Substitutions in an antibody Fv directed at a MOSC domain protein

The starting Fv covers a surface of strands and adjoining loops on a MOSC domain-containing protein from Intrasporangiaceae, where much of the polar contact is with exposed backbone.

Target: MTTRVTQIHTYPVKGQPGTDLDECVVEAEGMAGDRRKKAALHLVAKSDAATTRANLVVDISADALRSFIGARLRVGDIVVGITGSARNCPGVYAEVVTSGEVHLGDVVAPVEKRTDSPIRA

Starting design: VH: EVQLQQSGAEVVRSGASVKLSCTASGFSFTGFFIHWVKQRPEKGLEWIGWINYQGETYYVPKFQGKATMTADTSSNTAYLQLSSLTSEDTAVYYCNAQTFNSYEPKDYWGQGTLVTVSA VL: DIVMTQSQKFMSTSVGDRVSITCKASQNVANFVAWYQQKPGQSPKLMIYSASNRYTGVPDRFTGSGSGTDFTLTISNMQSEDLADYFCQQSYTMPYTFGAGTKLELK

Predicted structure:
């Protein structure tokens, strides 16, 4: 099964509803039109999408997404580095390694082969 | 000024444990991975693993069970505990704070801590 | 594990020389290679990241090149303060690994 982006959102104004997008330019600091935040991107598993204000929703399990902490993911044309779990909400934070565009349906895949060692919370 | 200050040299007996510290000043651990690196003259640099701002860890398999990494974000301090010490654990241990991003990466090193394991 | 091979353990050089230090990965590591400088009694210092980018404060005479499996650190117009050990490191996949190092010495 191929892992894909299922939702794309930006949050231009803190505390206001987000913007649902079919595609977005991603730059060093994050998504174009998103407010500047400490983490460039917030990714969440599909099961957590309704309860989280995330930038990218990905159709994998929450545990699988967390297993990428410390690793790089290719998301369509971009590469992101997963830096850790979100503090008080589901998902993970990421930094932008390679800028580009993301689109709904883009393939999400690890850049490198995964190790067998579990990420410990 | 950005600094990683590591705890002082240790001389410890074989079979004992030791806990090393690494304190950051001038920056927050958020967004950083704290790596621990072992250096012996004949073995060069060996990466032990990383810990992040949430306390999540990765260990190189040979160090699983030997090394335990923890962090206290309130004091900006990361710790490396080494257990069941043998002569093979005699080395200098560095902490190294790194970001992932490719645009303005940060790479900070502590001064290293010498651990000497005696019989 | 990915092995990073620095075939020259020592290199003799003189001030003003152009020096090239090589590093070969046992598998493709794309451009996820860093070069570190280490002087006696000091911690490693990042010189080059992502194979070819100079870290903040690194002089222009340091140039990194390569991708895939073959990587080179070049020092043009070598200075006395450049005498050190130089290590490559891959961060393509965990566990991250270092080369054994190349020590630059005066002739």
């Amino acid at each position: 099964m191929t892992t894909r982006v299922t939702q794309i959102h930006t949050y231009p104004v803190k505390g206001q509803p987000g913007t649902d997008l079919d595609e977005c330019v991603v730059e060093a600091e994050g998504m174009a039109g998103d407010r500047r935040k400490k983490a460039a991107l917030h990714l969440v598993a599909k099961s957590d999408a309704a309860t989280t204000r995330a930038n990218l929703v990905v159709d994998i399990s929450a545990d699988a997404l967390r297993s990428f902490i410390g690793a790089r993911l290719r998301v369509g044309d971009i590469v992101v580095g997963i830096t850790g779990s979100a503090r008080n909400c589901p998902g993970v934070y990421a930094e932008v390694v390679t800028s580009g565009e993301v689109h709904l349906g883009d393939v999400v895949a690890p850049v490198e082969k995964r190790t067998d060692s579990p990420i410990r919370a | 000024e950005v600094q990683l200050q590591q705890s002082g040299a240790e001389v410890v007996r074989s079979g004992a444990s030791v806990k090393l510290s690494c304190t950051a000043s001038g920056f927050s651990f958020t967004g950083f991975f704290i790596h621990w690196v072992k250096q012996r003259p004949e073995k060069g640099l060996e990466w032990i693993g990383w810990i992040n701002y949430q306390g999540e860890t990765y260990y190189v398999p040979k160090f699983q069970g030997k090394a335990t990494m923890t962090a206290d974000t309130s004091s900006n301090t990361a710790y490396l505990q080494l257990s069941s010490l043998t002569s093979e654990d005699t080395a200098v241990y560095y902490c190294n704070a790194q970001t992932f991003n490719s645009y303005e990466p940060k790479d900070y090193w502590g001064q290293g801590t010498l651990v000497t394991v005696s019989a | 594990d990915i092995v990073m091979t620095q075939s020259q353990k020592f290199m003799s050089t003189s001030v003003g020389d152009r020096v090239s230090i090589t590093c070969k990965a046992s598998q493709n590591v794309a451009n996820f290679v860093a070069w570190y400088q280490q002087k006696p009694g000091q911690s490693p210092k990042l010189m080059i990241y992502s194979a070819s980018n100079r870290y903040t404060g690194v002089p222009d005479r340091f140039t990194g090149s390569g991708s895939g499996t073959d990587f080179t650190l070049t020092i043009s117009n070598m200075q006395s303060e450049d005498l050190a050990d130089y290590f490559c490191q891959q961060s393509y996949t965990m566990p991250y690994t270092f080369g054994a190092g190349t020590k630059l010495e005066l002739k």

Structures and binding effects all come from a prediction model, so they are plausible estimates and not measurements. Binder residues are marked HC (heavy chain) or LC (light chain), numbered sequentially along each chain; unmarked residues are the target's. Each mutant is made from the working design, the best so far, and compared with it.

(1) The substitution is F to W at HC position 33, in CDR-H1, where the phenyl ring rests on G70 and T83. Predicted binding is much weaker. No reliable pose emerges, possibly because the larger indole does not fit.

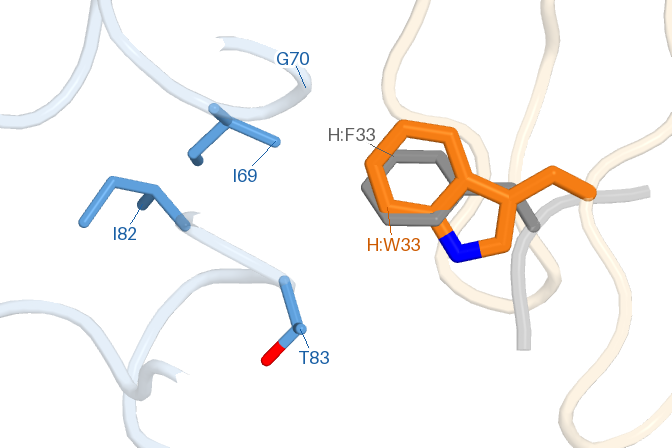
HC F to W at position 33 near G70 and T83, with the old side chain gray, the new one orange and target residues blue. Only one of the repeated predictions is pictured each time, with dashes for its possible hydrogen bonds; the description keeps to bonds found in a majority of the models.

(2) The same ring over G70 and T83 is replaced, with F to N at HC position 33. This mutant scores far below the working design. Its pose is also uncertain, and a small polar amide may be a poor cover for this patch.

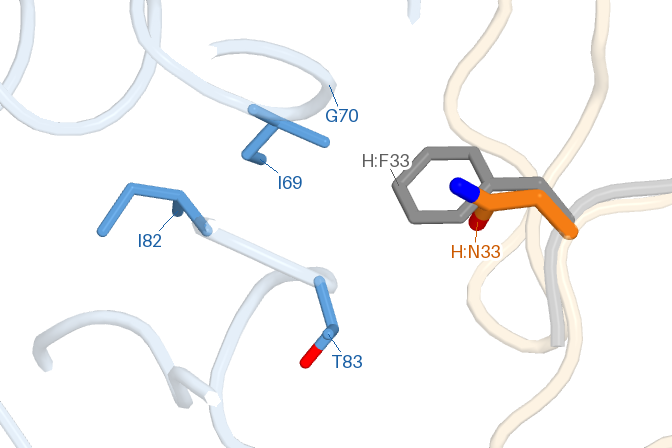
HC F to N at position 33, laid onto the earlier pose, with I69, G70, I82 and T83.

(3) In CDR-L3, S to Y at LC position 91 alters a residue whose backbone hydrogen-bonds to R72. Predicted binding falls sharply. The model cannot place the binder with confidence, suggesting too little room for a ring beside R72.

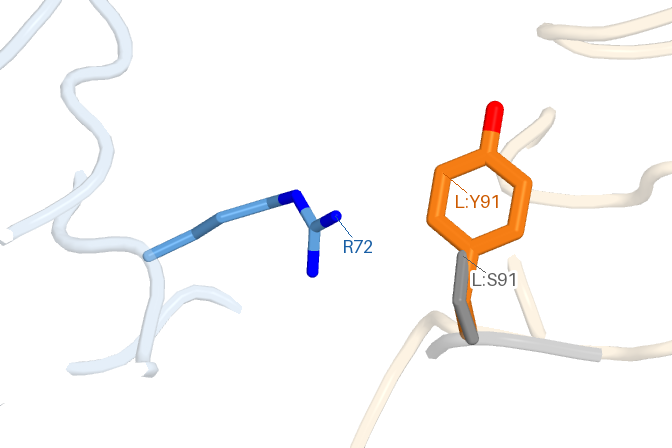
LC S to Y at position 91, with R72.

(4) This mutant combines Y to M at HC position 58, F to Y at HC position 100 and Y to F at LC position 92. HC Y58 lies against T115 and S117, and HC F100 against G70, A71, R72, G81 and I82. LC Y92 covers V111 and E112 and hydrogen-bonds to the V111 backbone. The score is far below the working design's. Without a dependable pose, the cause cannot be assigned.

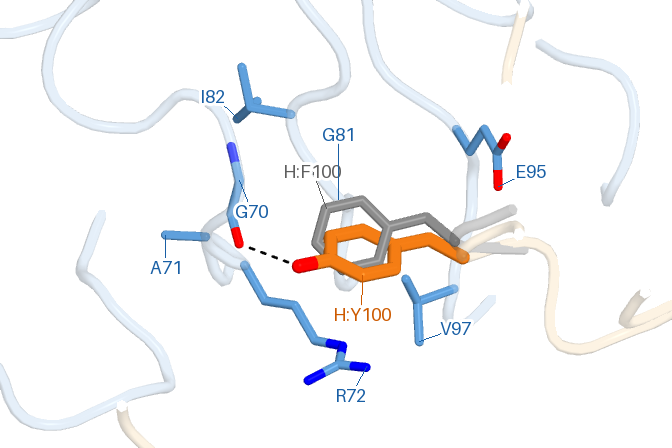
HC F to Y at position 100, with G70, R72, G81, I82 and E95.

(5) The substitution A to E at LC position 30 changes a CDR-L1 residue with no steady target contact. Predicted binding is stronger, and the mutant becomes the working design. LC E30 forms a salt bridge with R74, the likely source of the gain. HC F100 also reaches T83, while CDR-H2 loses contacts with S117, I119 and R120.

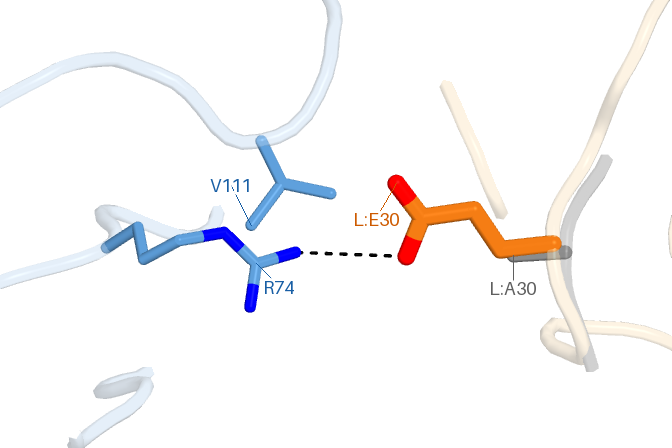
LC A to E at position 30, with R74 and V111.

(6) Next is Y to R at LC position 92, replacing the ring on V111 and E112. The mutant scores well below the working design. Arginine keeps the V111 contacts but no longer lies against E112, and LC T93 loses its hydrogen bond to that residue. Broad ring contact seems to suit this spot more than positive charge.

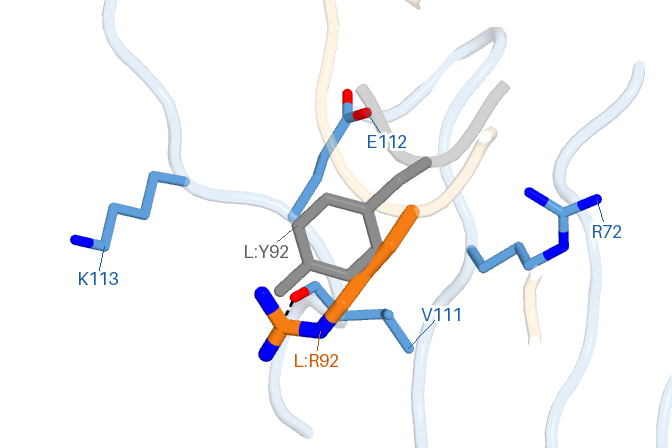
LC Y to R at position 92, with R72, V111, E112 and K113.

(7) The substitutions are F to Y at HC position 100, N to K at HC position 101 and T to R at LC position 93. HC F100 spans G70–R72 and G81–T83, HC N101 grazes E95 and V96, and LC T93 hydrogen-bonds to E112. Predicted binding is far weaker. HC Y100 touches only T83 and E95, HC K101 brushes E95, and LC R93 meets E112 and T115 without the hydrogen bond. CDR-H3 also loses contacts along V96–S99, so a displaced loop may be responsible.

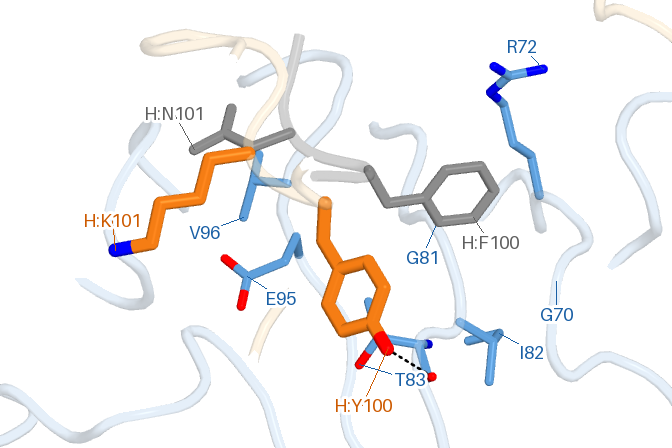
HC F to Y at position 100 and N to K at position 101, with G70, R72, T83 and E95.

(8) Here F to K at HC position 100 alone removes the ring spanning G70–R72 and G81–T83. The score is essentially unchanged, and the working design is retained. Lysine lies along G70, G81 and E95, bonding to the G70 backbone and, through its own backbone, to E95. These bonds may offset the lost ring and the like charge of nearby R72.

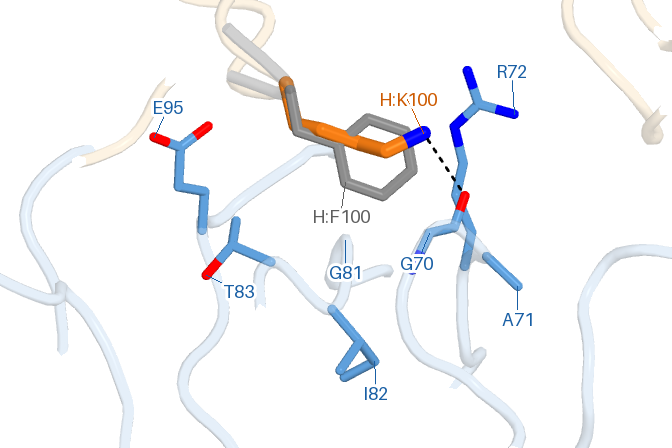
HC F to K at position 100, with G70, R72, G81 and E95.

(9) This mutant carries Y to Q at HC position 53, Y to L at HC position 103 and P to N at LC position 95. HC Y53 touches G84 and bonds to the S85 backbone, HC Y103 covers A28 and V96 and bonds to S99, and LC P95 has no steady contact. It scores above the working design and replaces it. HC Q53 only grazes R87, HC L103 keeps just A28, and LC N95 stays off the target. These mostly reduced contacts do not explain the gain.

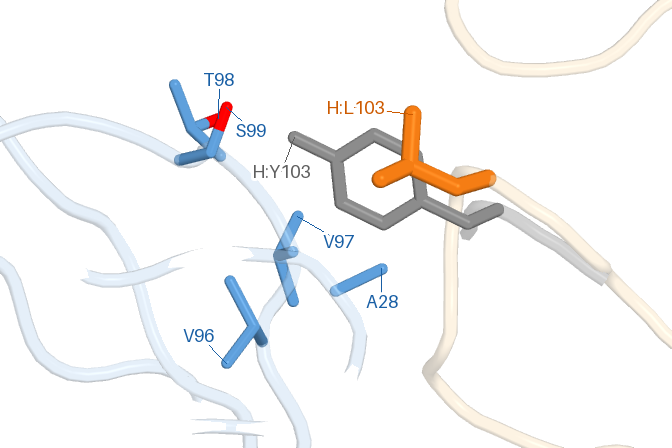
HC Y to L at position 103, with A28, V96 and S99.

(10) The substitutions are L to Y at HC position 103, E to F at HC position 104 and M to R at LC position 94. HC L103 rests on A28, HC E104 has no steady contact, and LC M94 touches G70. Predicted binding strengthens, and all are carried forward. HC Y103 recovers V96 and the S99 bonds, and HC F104 lies on A28 and E29. LC R94 bonds to the backbone of S67 and I69 and forms a salt bridge with E112. Any of these could contribute, as could removing an acid near E29.

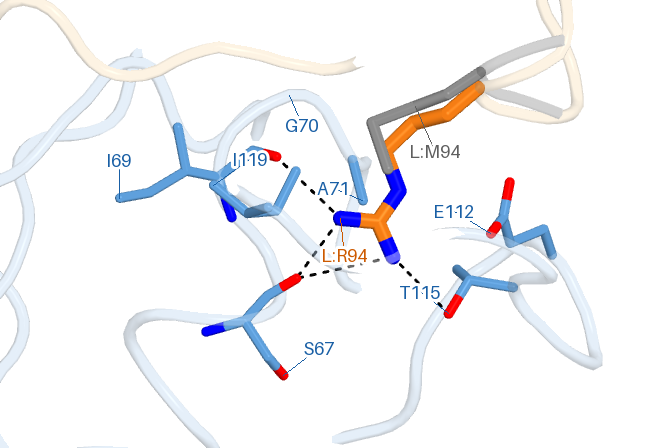
LC M to R at position 94, with S67, I69, G70 and E112.

(11) The HC receives F to H at position 33, F to K at position 100 and N to D at position 101. HC F33 covers G70 and T83, HC F100 spans G70–R72 and G81–T83, and HC N101 skims A28, E95 and V96. The result scores far below the working design. The pose shifts: HC H33 leaves the target, HC K100 merely brushes E95 and V96, and HC D101 meets V97. Since lysine alone was tolerated earlier, the other substitutions or the combination are likelier causes.

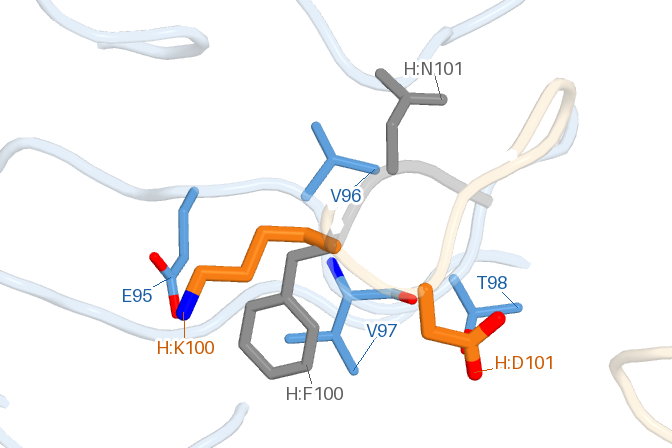
HC F to K at position 100 and N to D at position 101, with the old binder laid onto the new pose beside E95–T98.

(12) This mutant pairs G to R at HC position 31 with R to H at LC position 94. HC G31 has no steady contact, while LC R94 links S67 and I69 to E112. Predicted binding is much weaker. HC R31 only grazes K38 and E95, and LC H94 touches A71 alone. The shorter histidine probably cannot replace arginine's network, though HC R31 may also be at fault.

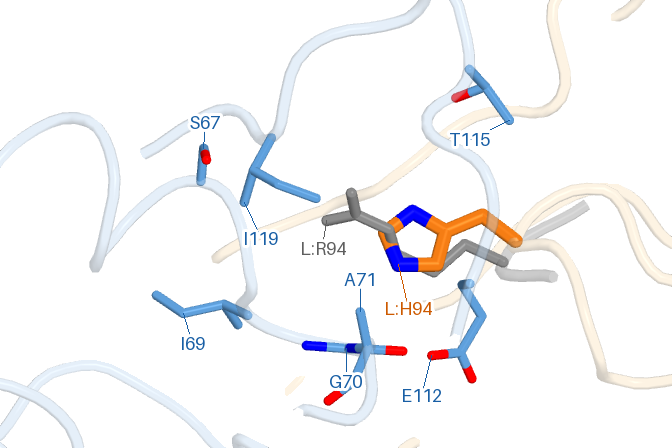
LC R to H at position 94, with S67, I69, A71 and E112.

(13) In CDR-H1, G to N at HC position 31 accompanies F to L at HC position 33. The glycine has no steady contact, and the ring covers G70 and T83. Scoring above the working design, this mutant takes its place. HC N31 bonds to the K38 backbone, HC L33 only skims G70 and T83, and HC N101 gains a bond to the A28 backbone. The new bonds may outweigh the lighter packing, but neither substitution is tested alone.

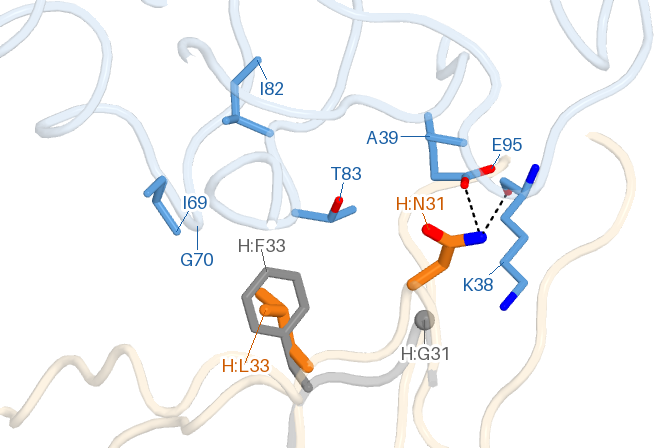
HC G to N at position 31 and F to L at position 33, with K38, G70 and T83.

(14) The substitutions are L to I at HC position 33, F to W at HC position 100 and F to Y at LC position 32. HC L33 skims G70 and T83, HC F100 covers G70, R72 and G81–T83, and LC F32 lies on R72 and V111. Predicted binding drops steeply. HC I33 touches T83, HC W100 trades I82 and T83 for A71, and LC Y32 keeps the same partners. These modest changes do not clearly explain the loss.

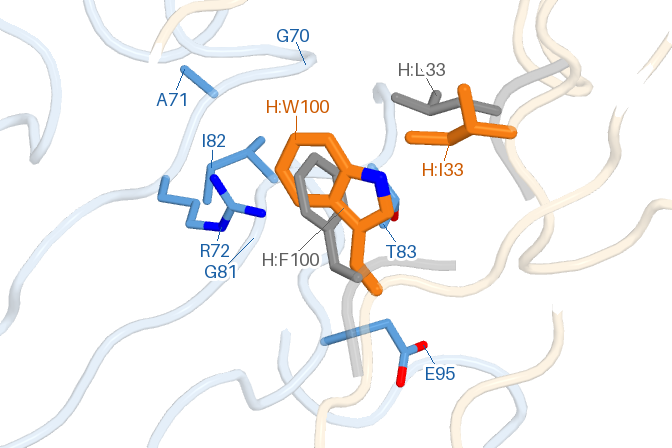
HC L to I at position 33 and F to W at position 100, with G70, R72, G81 and T83.

Mutant 13 is the best overall, with a confidently modelled interface and far stronger predicted binding than the start. It differs by HC N31, L33, Q53 and F104 and LC E30, R94 and N95.

Final design: VH: EVQLQQSGAEVVRSGASVKLSCTASGFSFTNFLIHWVKQRPEKGLEWIGWINQQGETYYVPKFQGKATMTADTSSNTAYLQLSSLTSEDTAVYYCNAQTFNSYFPKDYWGQGTLVTVSA VL: DIVMTQSQKFMSTSVGDRVSITCKASQNVENFVAWYQQKPGQSPKLMIYSASNRYTGVPDRFTGSGSGTDFTLTISNMQSEDLADYFCQQSYTRNYTFGAGTKLELK

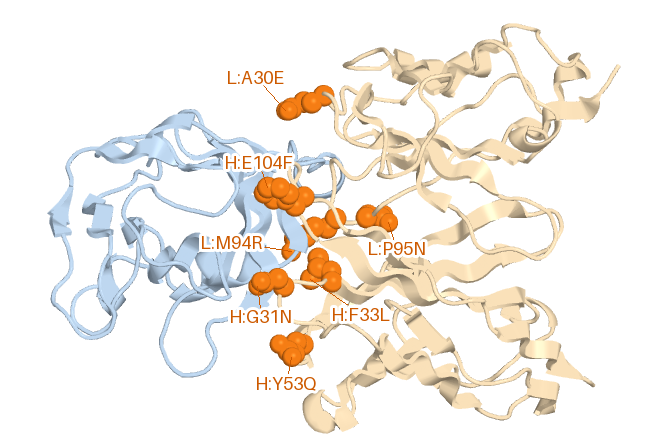
The final complex, with the target pale blue, the binder pale orange and side chains that differ from the start as orange spheres.

The predictions favor a binder that covers the strands around G70, R72 and T83 with HC W50, HC F100 and LC F32, and surrounds them with polar contacts. An acid at LC 30, paired with R74, is the only gain traced to a single substitution. LC 91 favors a small residue beside R72, and LC 92 a tyrosine over V111 and E112. Less certainly, the target suits arginine at LC 94, asparagine at HC 31 and aromatics at HC 103 and 104. Together with HC N52, Q54 and E56, these residues supply hydrogen bonds to exposed backbone at K38, S67, T83, S85 and S99.

HC 33 appears to prefer a medium-sized nonpolar side chain, phenylalanine or leucine. The predictions disfavor tryptophan or asparagine there, tyrosine at LC 91 and arginine at LC 92. HC 100 tolerates lysine, whereas larger rings there and charges at HC 101 occur only in combinations that score much lower and so remain suspect.